The target is the ribonuclease VapC from Chloroflexota, with this sequence: MRVLLNATFVIDYLRAEPAAVQRWRELISSGDEPLLTEIVVCEVRAGVAPIAMDGFLRFIRPIELIQPGPDAALLAGEWRAEARGRGVTLGLADALIAAAAHAVGATVLTRNVRDFSLTPVAVAAY

We start from a helical minibinder of 68 residues: SNLTKEERKKIEKRIEFYHEAIEFLKDNPGADSKELVLAAQERLQLIKDNGIDDQEAKALAKKVIANS

A model of the two together, with the target as the first chain:
């Protein structure tokens, strides 16, 4: 299974939250393929303290960074327009993350599955 | 068979990932850690055996698809 790591997972993992560490073990044992986007890397980086920087960089280095391109961006925009038509806001980052995962058939791994409920993307908690 | 530069980079990235995964499992012991290390080492060896050699890389892609 291909698993796109949302920022909440990466942050919880770097903080050694037991649920995130256990889910990472399960990902490794199952042979699941972890993925990142530039958006997730950017979001996580903004909150990384200097003492945690080496751990963060070591964690992301071996993980494939996907760049799904303009078709995924157009799809994210379509979902945002649909949400706006219903009087709710789908955030730009969440829309782009969902569209990237959807484009490559990946599941989004997140603490907050509801953040993606306005999209058809496959989502899993940990 | 002819792997693209991008396909070779993905294989090299997966090799790096399993190297780091084995170190993570050793540094973060828990239930079934020994079994998890052995499973990761086996996957790493399969990827290395099919590494940059075009035929081995193609066989790995087939095994990855079959195991997913």
């Amino acid at each position: 299974m291909r698993v796109l790591l949302n920022a909440t997972f990466v942050i919880d993992y770097l903080r050694a939250e037991p649920a995130a560490v256990q889910r990472w073990r399960e990902l490794i044992s199952s042979g699941d393929e972890p993925l990142l986007t530039e958006i997730v890397v950017c979001e996580v980086r903004a909150g990384v303290a200097p003492i945690a920087m080496d751990g963060f960089l070591r964690f992301i280095r071996p993980i494939e960074l996907i760049q799904p391109g303009p078709d995924a961006a157009l799809l994210a925009g379509e979902w945002r327009a649909e949400a706006r038509g219903r009087g709710v806001t789908l955030g730009l980052a969440d829309a782009l993350i969902a569209a990237a995962a959807h484009a490559v058939g990946a599941t989004v791994l997140t603490r907050n599955v509801r953040d993606f409920s306005l999209t058809p993307v496959a989502v899993a908690a940990y | 068979s002819n792997l693209t530069k991008e396909e070779r980079k993905k294989i090299e990235k997966r090799i790096e990932f399993y190297h780091e995964a084995i170190e993570f499992l050793k540094d973060n012991p828990g239930a079934d850690s020994k079994e998890l290390v052995l499973a990761a080492q086996e996957r790493l060896q399969l990827i290395k055996d099919n590494g940059i050699d075009d035929q081995e890389a193609k066989a790995l892609a087939k095994k990855v698809i079959a195991n997913s």

On the target, the site combines a largely nonpolar patch, including Y13, V21, W24, I28, P34 and P62, with the arginines R25, R58 and R61. The binder lays its first helix across this surface, while its second helix reaches target S29. All the structures and outcomes we will see are computed, with no affinity measurement behind them. Each candidate is built on the best design so far, the incumbent, and compared with it.

## Candidate 1

Introduced into this binder, E16S/Y18F/L36V is a predicted setback for binding. Binder E16 forms a salt bridge with target R61, Y18 grazes target G31, and L36 rests on target S29. The replacements remove a charge, a hydroxyl and some bulk. The candidate cannot be placed reliably on the target, so we cannot say which loss matters.

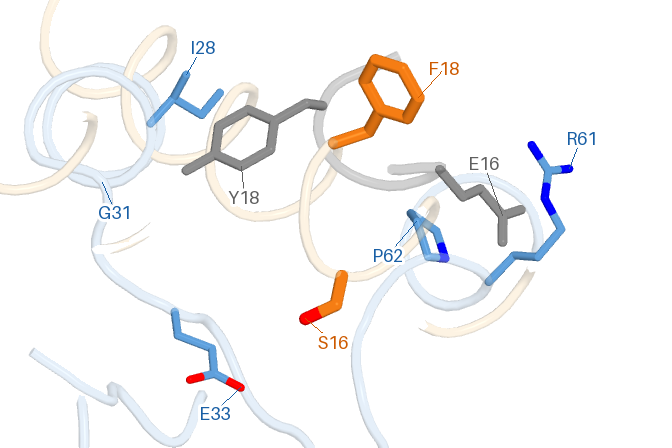
E16S and Y18F laid onto the earlier pose near target G31, R61 and P62, with old side chains gray, new ones orange and target residues blue. Only one of the repeated predictions is pictured each time, with dashes for its possible hydrogen bonds; a bond that most other predictions lack is treated as absent in the text.

## Candidate 2

In silico, K13R/F24K/R43E should lower affinity for the target. Binder F24 lies against target Y13, V21, W24, R25 and I28, and lysine is plausibly a poor substitute in such greasy surroundings. But binder K13 and R43 also hydrogen-bond to the target backbone, at R61 and S29, and glutamate cannot donate that bond. No trustworthy pose emerges to separate these effects.

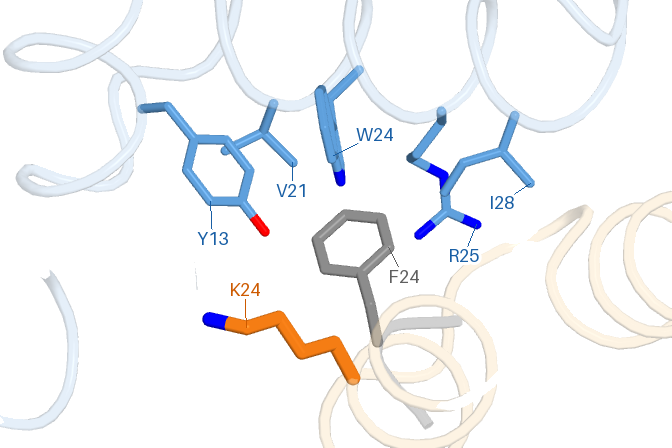
F24K with target Y13, V21, W24, R25 and I28.

## Candidate 3

Under F17L/H19F, the predicted affinity of this binder moves downward. Binder F17 sits on target W24 and P34, while H19 has no lasting contact. We have traded one ring for a smaller branched side chain and made another position more hydrophobic. The binding mode becomes uncertain, and either change could be responsible.

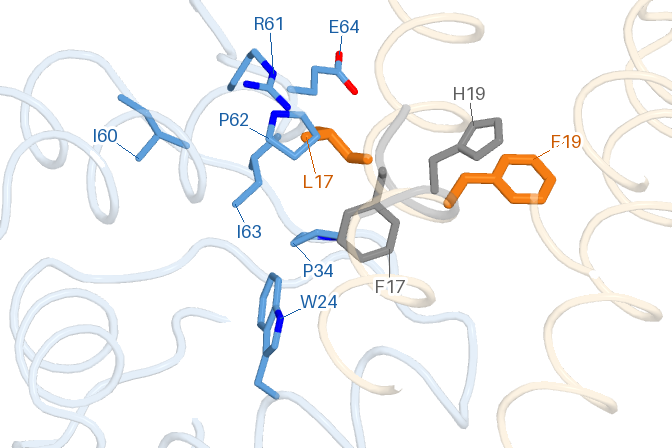
F17L and H19F laid onto the earlier pose, with target W24, P34 and I60 to E64.

## Candidate 4

G30Q/R43T is a setback for modelled binding. Binder G30 is in a loop that brushes target R25, and glycine permits backbone angles that glutamine may resist. Threonine at 43 is probably too short to copy the arginine's hydrogen bond to target S29. Both ideas remain inferences, since the complex is not modelled with confidence.

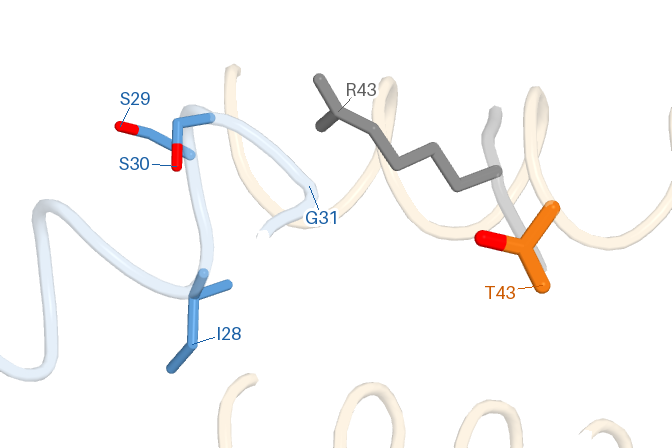
R43T laid onto the earlier pose beside target I28 to G31.

## Candidate 5

In silico, F17T/Y18W should weaken binding. Threonine offers much less nonpolar surface than binder F17 does to target W24 and P34, and tryptophan adds bulk where Y18 only skims target G31. The new contacts are unknown, as no dependable placement is found.

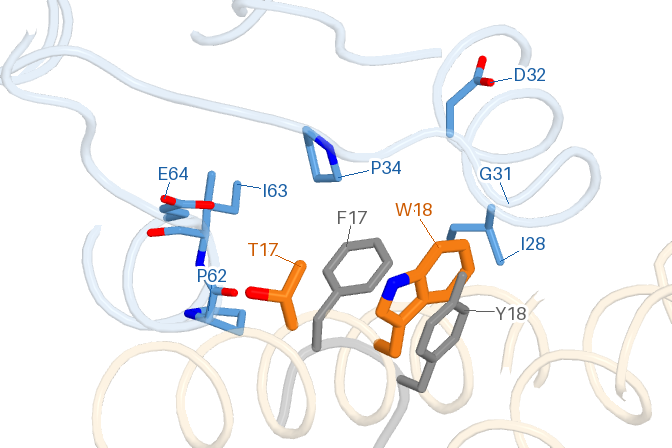
F17T and Y18W overlaid on the earlier pose near target I28, G31, P34 and P62.

## Candidate 6

Under E16L/F17Q, the computed affinity falls. Leucine cannot keep binder E16's salt bridge to target R61, and glutamine brings a polar amide to the spot facing target W24 and P34. The pose is again unresolved, though this result and the previous one suggest that position 17 dislikes polar groups.

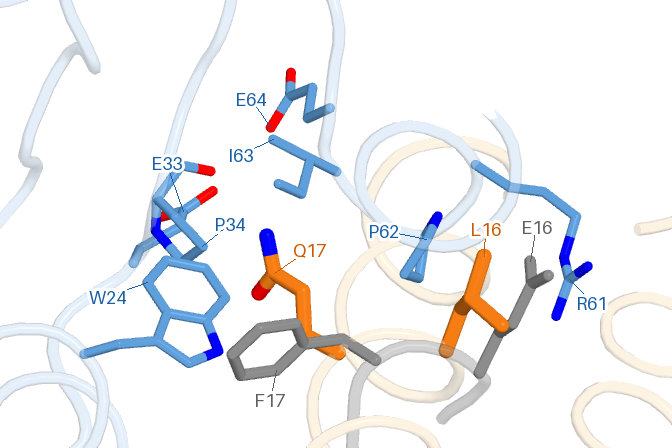
E16L and F17Q overlaid on the earlier pose near target W24, P34, R61 and P62.

## Candidate 7

Introduced together, E16A/F17L/H19F are a predicted setback. This is candidate 3 with binder E16 also trimmed, removing the charge that pairs with target R61. It too lacks a reliable pose. Because F17L and H19F have only appeared together, neither has been judged alone, and the starting design remains the incumbent.

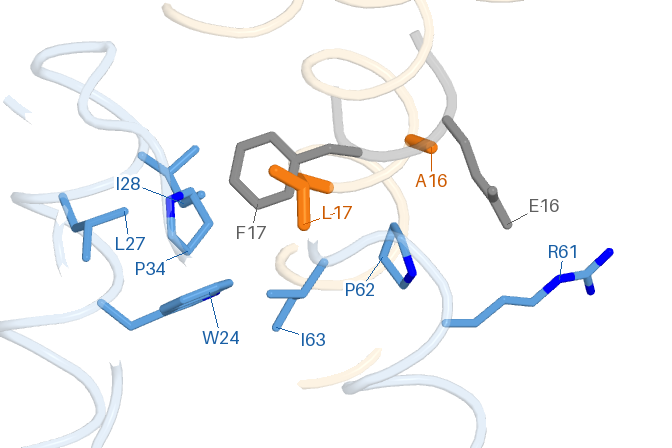
E16A and F17L with target W24, I28, P34, R61 and P62.

## Candidate 8

In silico, F17L/A21T/K48L should raise affinity for the target. The binder shifts, and L17 reaches target I28 and P62 as well as W24 and P34. Binder A21 rested on target I28; T21 instead hydrogen-bonds to target W24, suiting a ring that carries a polar NH. Position 48 stays away from the interface.

Binder F24 leaves target V21 and W24 and picks up target A16, while binder K13 loses its backbone hydrogen bond. No single replacement can take the credit, but leucine at 17 is workable here, which casts suspicion on H19F in candidates 3 and 7. All three replacements enter the new incumbent.

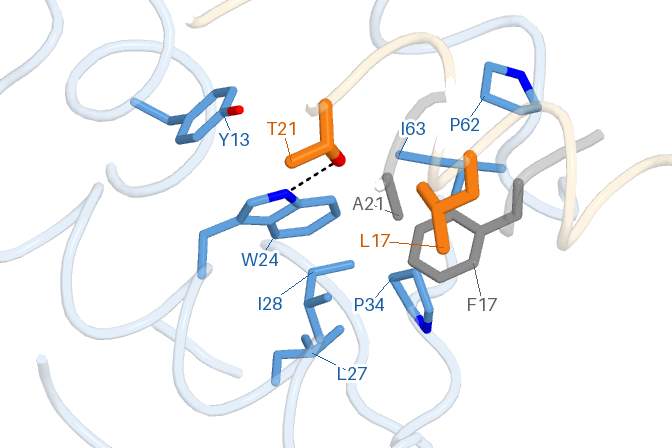
F17L and A21T with target Y13, W24, I28, P34 and P62.

## Candidate 9

Under E20D/E35N, the predicted affinity drops sharply. In the incumbent, binder E20 forms a salt bridge with target R61 and leans on target R58, while binder E35 pairs with target R25. Aspartate shortens the first acid and asparagine neutralizes the second. Disturbing both ion pairs could explain why no convincing pose remains.

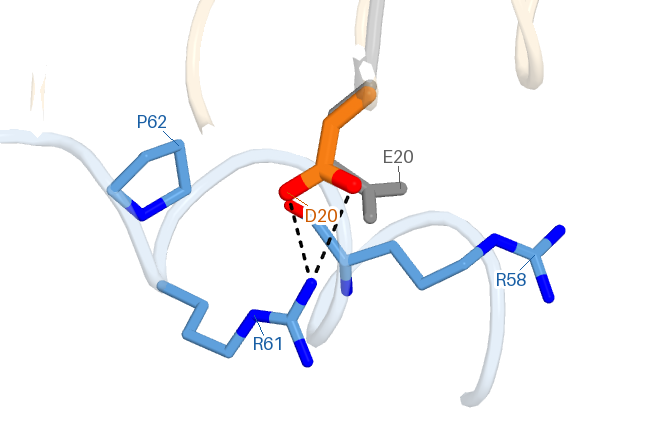
E20D with target R58, R61 and P62.

## Candidate 10

Introduced into this binder, K13Y/E16M is an expected setback. Binder Y13 settles against target E64, which the lysine only grazed. M16 retains contact with target P62 but gives up target R61. Salt bridges appear elsewhere, from binder K10 to target E33 and binder D27 to target R58, so the contacts do not clearly explain the decline.

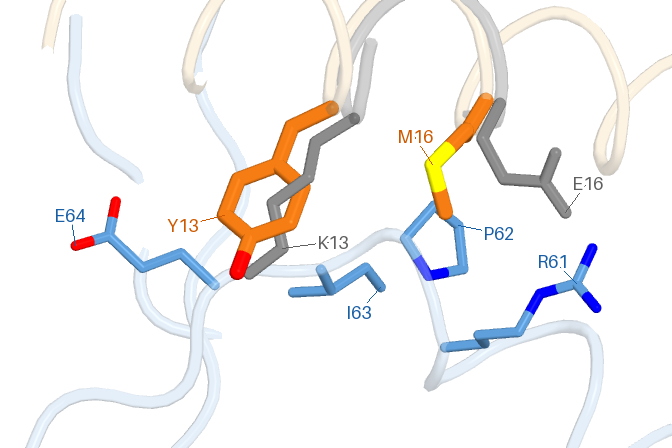
K13Y and E16M with target R61 to E64.

## Candidate 11

In silico, F24Y/R43T should lower affinity greatly. Binder F24 now lies against target Y13 and A16, where an added hydroxyl may be hard to accommodate. Binder R43 touches target I28, which threonine may not reach. With no credible placement, the two effects stay entangled.

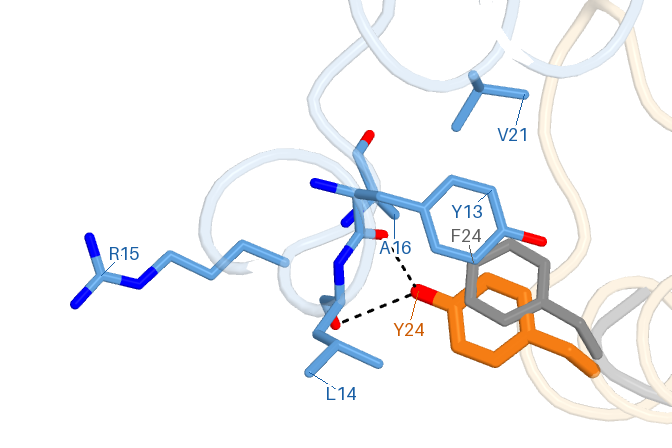
F24Y with target Y13 to A16 and V21.

## Candidate 12

Under E16A/K26L, the predicted affinity moves strongly upward. Notice that neither new side chain holds a steady target contact: binder A16 abandons the salt bridge with target R61, and position 26 had no contact to lose.

The binder shifts again. Its K13 hydrogen-bonds to the backbone of target P62, and its R14 lies against target I28 and bonds to that residue's backbone, while some second-helix contacts with target R25 and S29 disappear. Alanine and leucine both favor helices and may help the first helix settle differently, though that is an inference. This pair joins the incumbent.

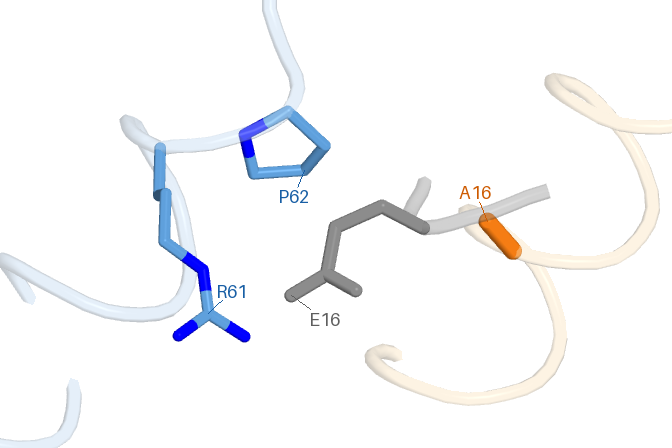
E16A with target R61 and P62.

## Candidate 13

Introduced into this binder, S33K/R43Q is a predicted improvement. Both positions are on the second helix, and neither has a persistent target contact before or after. A salt bridge appears between binder E23 and target R58, but the contacts do not show how the replacements bring it about. We carry both forward.

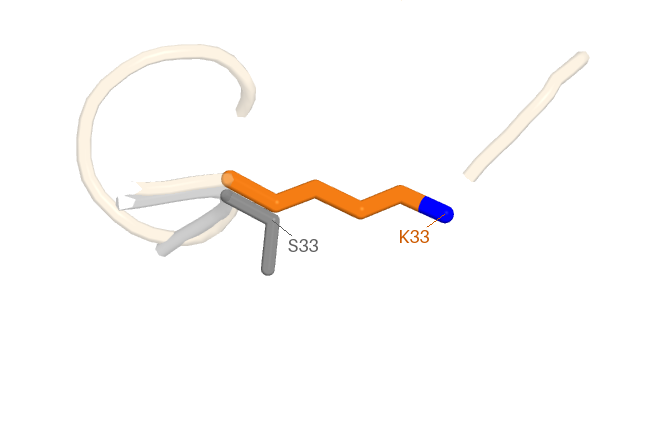
S33K, with no target residue near enough to be drawn.

## Candidate 14

In silico, L17Q/E20Q should reduce affinity by a large margin. Binder L17 touches target W24, I28, P34 and P62, whereas Q17 keeps only I28. Binder E20, by now paired with target R58, exchanges that salt bridge for a hydrogen bond to the same residue's backbone and contact with target P62. Lost nonpolar packing and lost charge pairing probably both contribute.

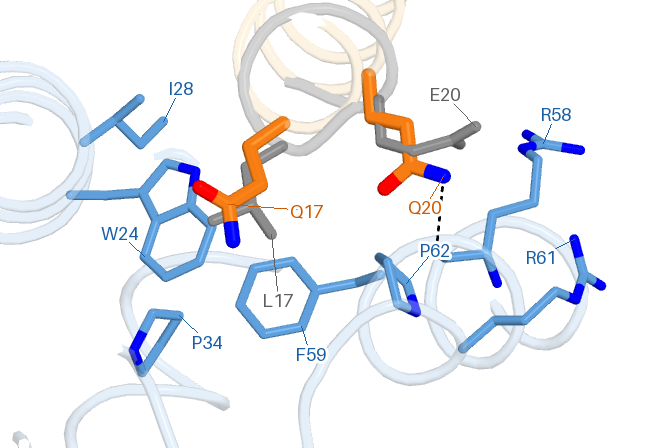
L17Q and E20Q with target W24, I28, P34, R58 and P62.

## Candidate 15

Under K13L/E20K/L38M, the computed affinity falls steeply. Lysine at 20 puts a positive charge where an acid met target R58, so repulsion is a reasonable suspect. However, binder K13 lightly touches target P62 and E64, and L38 rests on target R25. The model yields no firm pose to tell these changes apart.

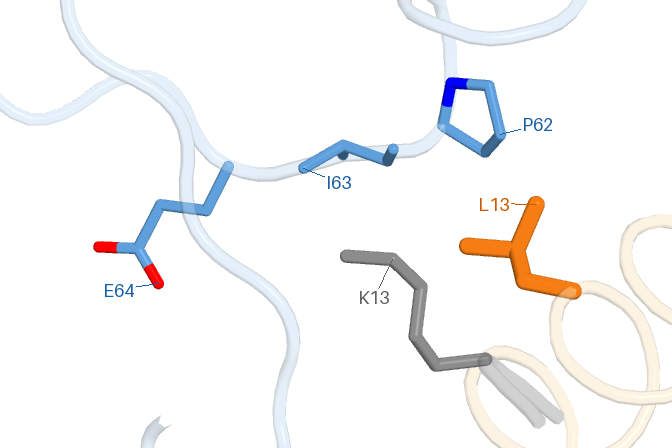
K13L laid onto the earlier pose beside target P62, I63 and E64.

## Candidate 16

Introduced into this binder, K10H/K13I/L25V is a major predicted setback. Binder positions 10 and 13 remain marginal, near target E33 and P62, but V25 loses the leucine's contact with target V21. Binder R14 and Y18 also lose their hydrogen bonds to the backbone of target S29. Isoleucine and valine branch close to the backbone and suit helices less well, which might explain these more distant losses.

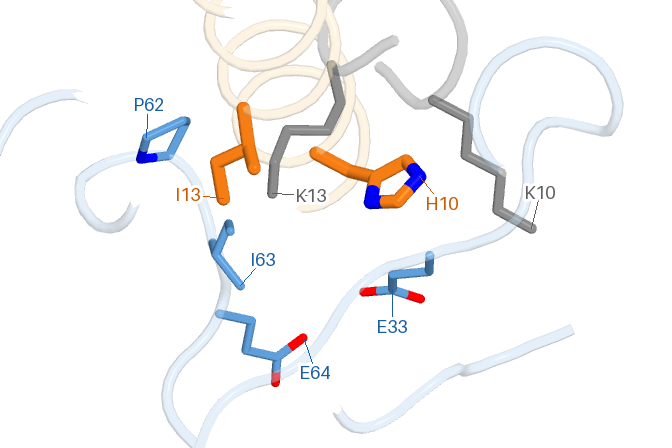
K10H and K13I with target E33 and P62 to E64.

## Candidate 17

In silico, R14H/E20Y should lower affinity. Binder H14 still touches target I28 and G31, but trades the arginine's hydrogen bonds to the backbone of target I28 and S29 for one to the backbone of target D32. Y20 lies on target P62, and the salt bridges from binder positions 20 and 23 to target R58 vanish. The new contacts apparently do not compensate.

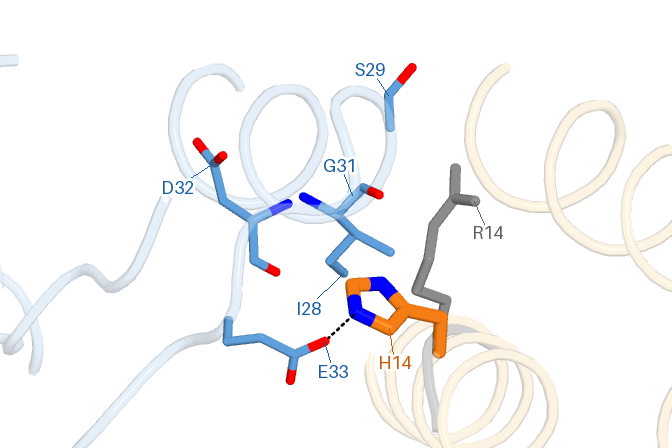
R14H with target I28, S29, G31, D32 and E33.

## Candidate 18

Under T21H/V64I, the predicted affinity moves downward. Binder H21 spreads over target Y13, V21, W24 and R25, hydrogen-bonding to Y13 in place of W24. Position 64, on the third helix, remains out of contact. Binder E20 turns from target R58 toward target Y13 and W24, binder Y18 loses its bond to target S29, and binder L25 leaves target V21. The larger ring may gain its contacts at its neighbors' expense.

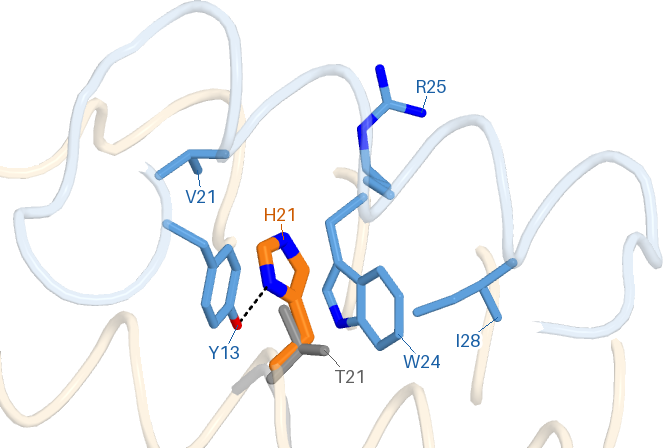
T21H with target Y13, V21, W24, R25 and I28.

## What the target asks for

The best design is candidate 13, carrying E16A/F17L/A21T/K26L/S33K/R43Q/K48L. Its interface is modelled with confidence, and it is predicted to bind far better than the start.

Its sequence is: SNLTKEERKKIEKRIALYHETIEFLLDNPGADKKELVLAAQEQLQLILDNGIDDQEAKALAKKVIANS

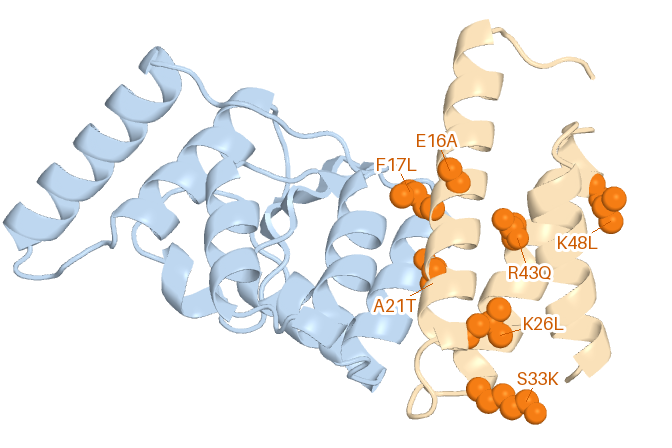
The final complex, with the target pale blue, the binder pale orange and side chains that differ from the start as orange spheres.

The predictions favor a first helix with a nonpolar core of contacts: binder L17 against target W24, I28, P34 and P62, binder F24 against target Y13, L14 and A16, and binder L25 against target V21. They favor a small hydrogen-bonding side chain at 21, threonine, for target W24, and long donors, binder R14 and Y18, for the target backbone around I28 and S29.

At the edges, they favor acids facing arginines. Binder E20, E23 and D27 meet target R58, while binder E35 and E42 meet target R25, with binder L38 packed alongside. The salt bridge from position 16 to target R61 appears dispensable in this pose.

Since replacements always came in groups, the warnings are inferences. The predictions argue against polar residues at 17, a charge or hydroxyl at 24, a bulky ring at 21, phenylalanine at 19, shortening L25, and replacing K13, R14 or the glutamates at 20 and 35.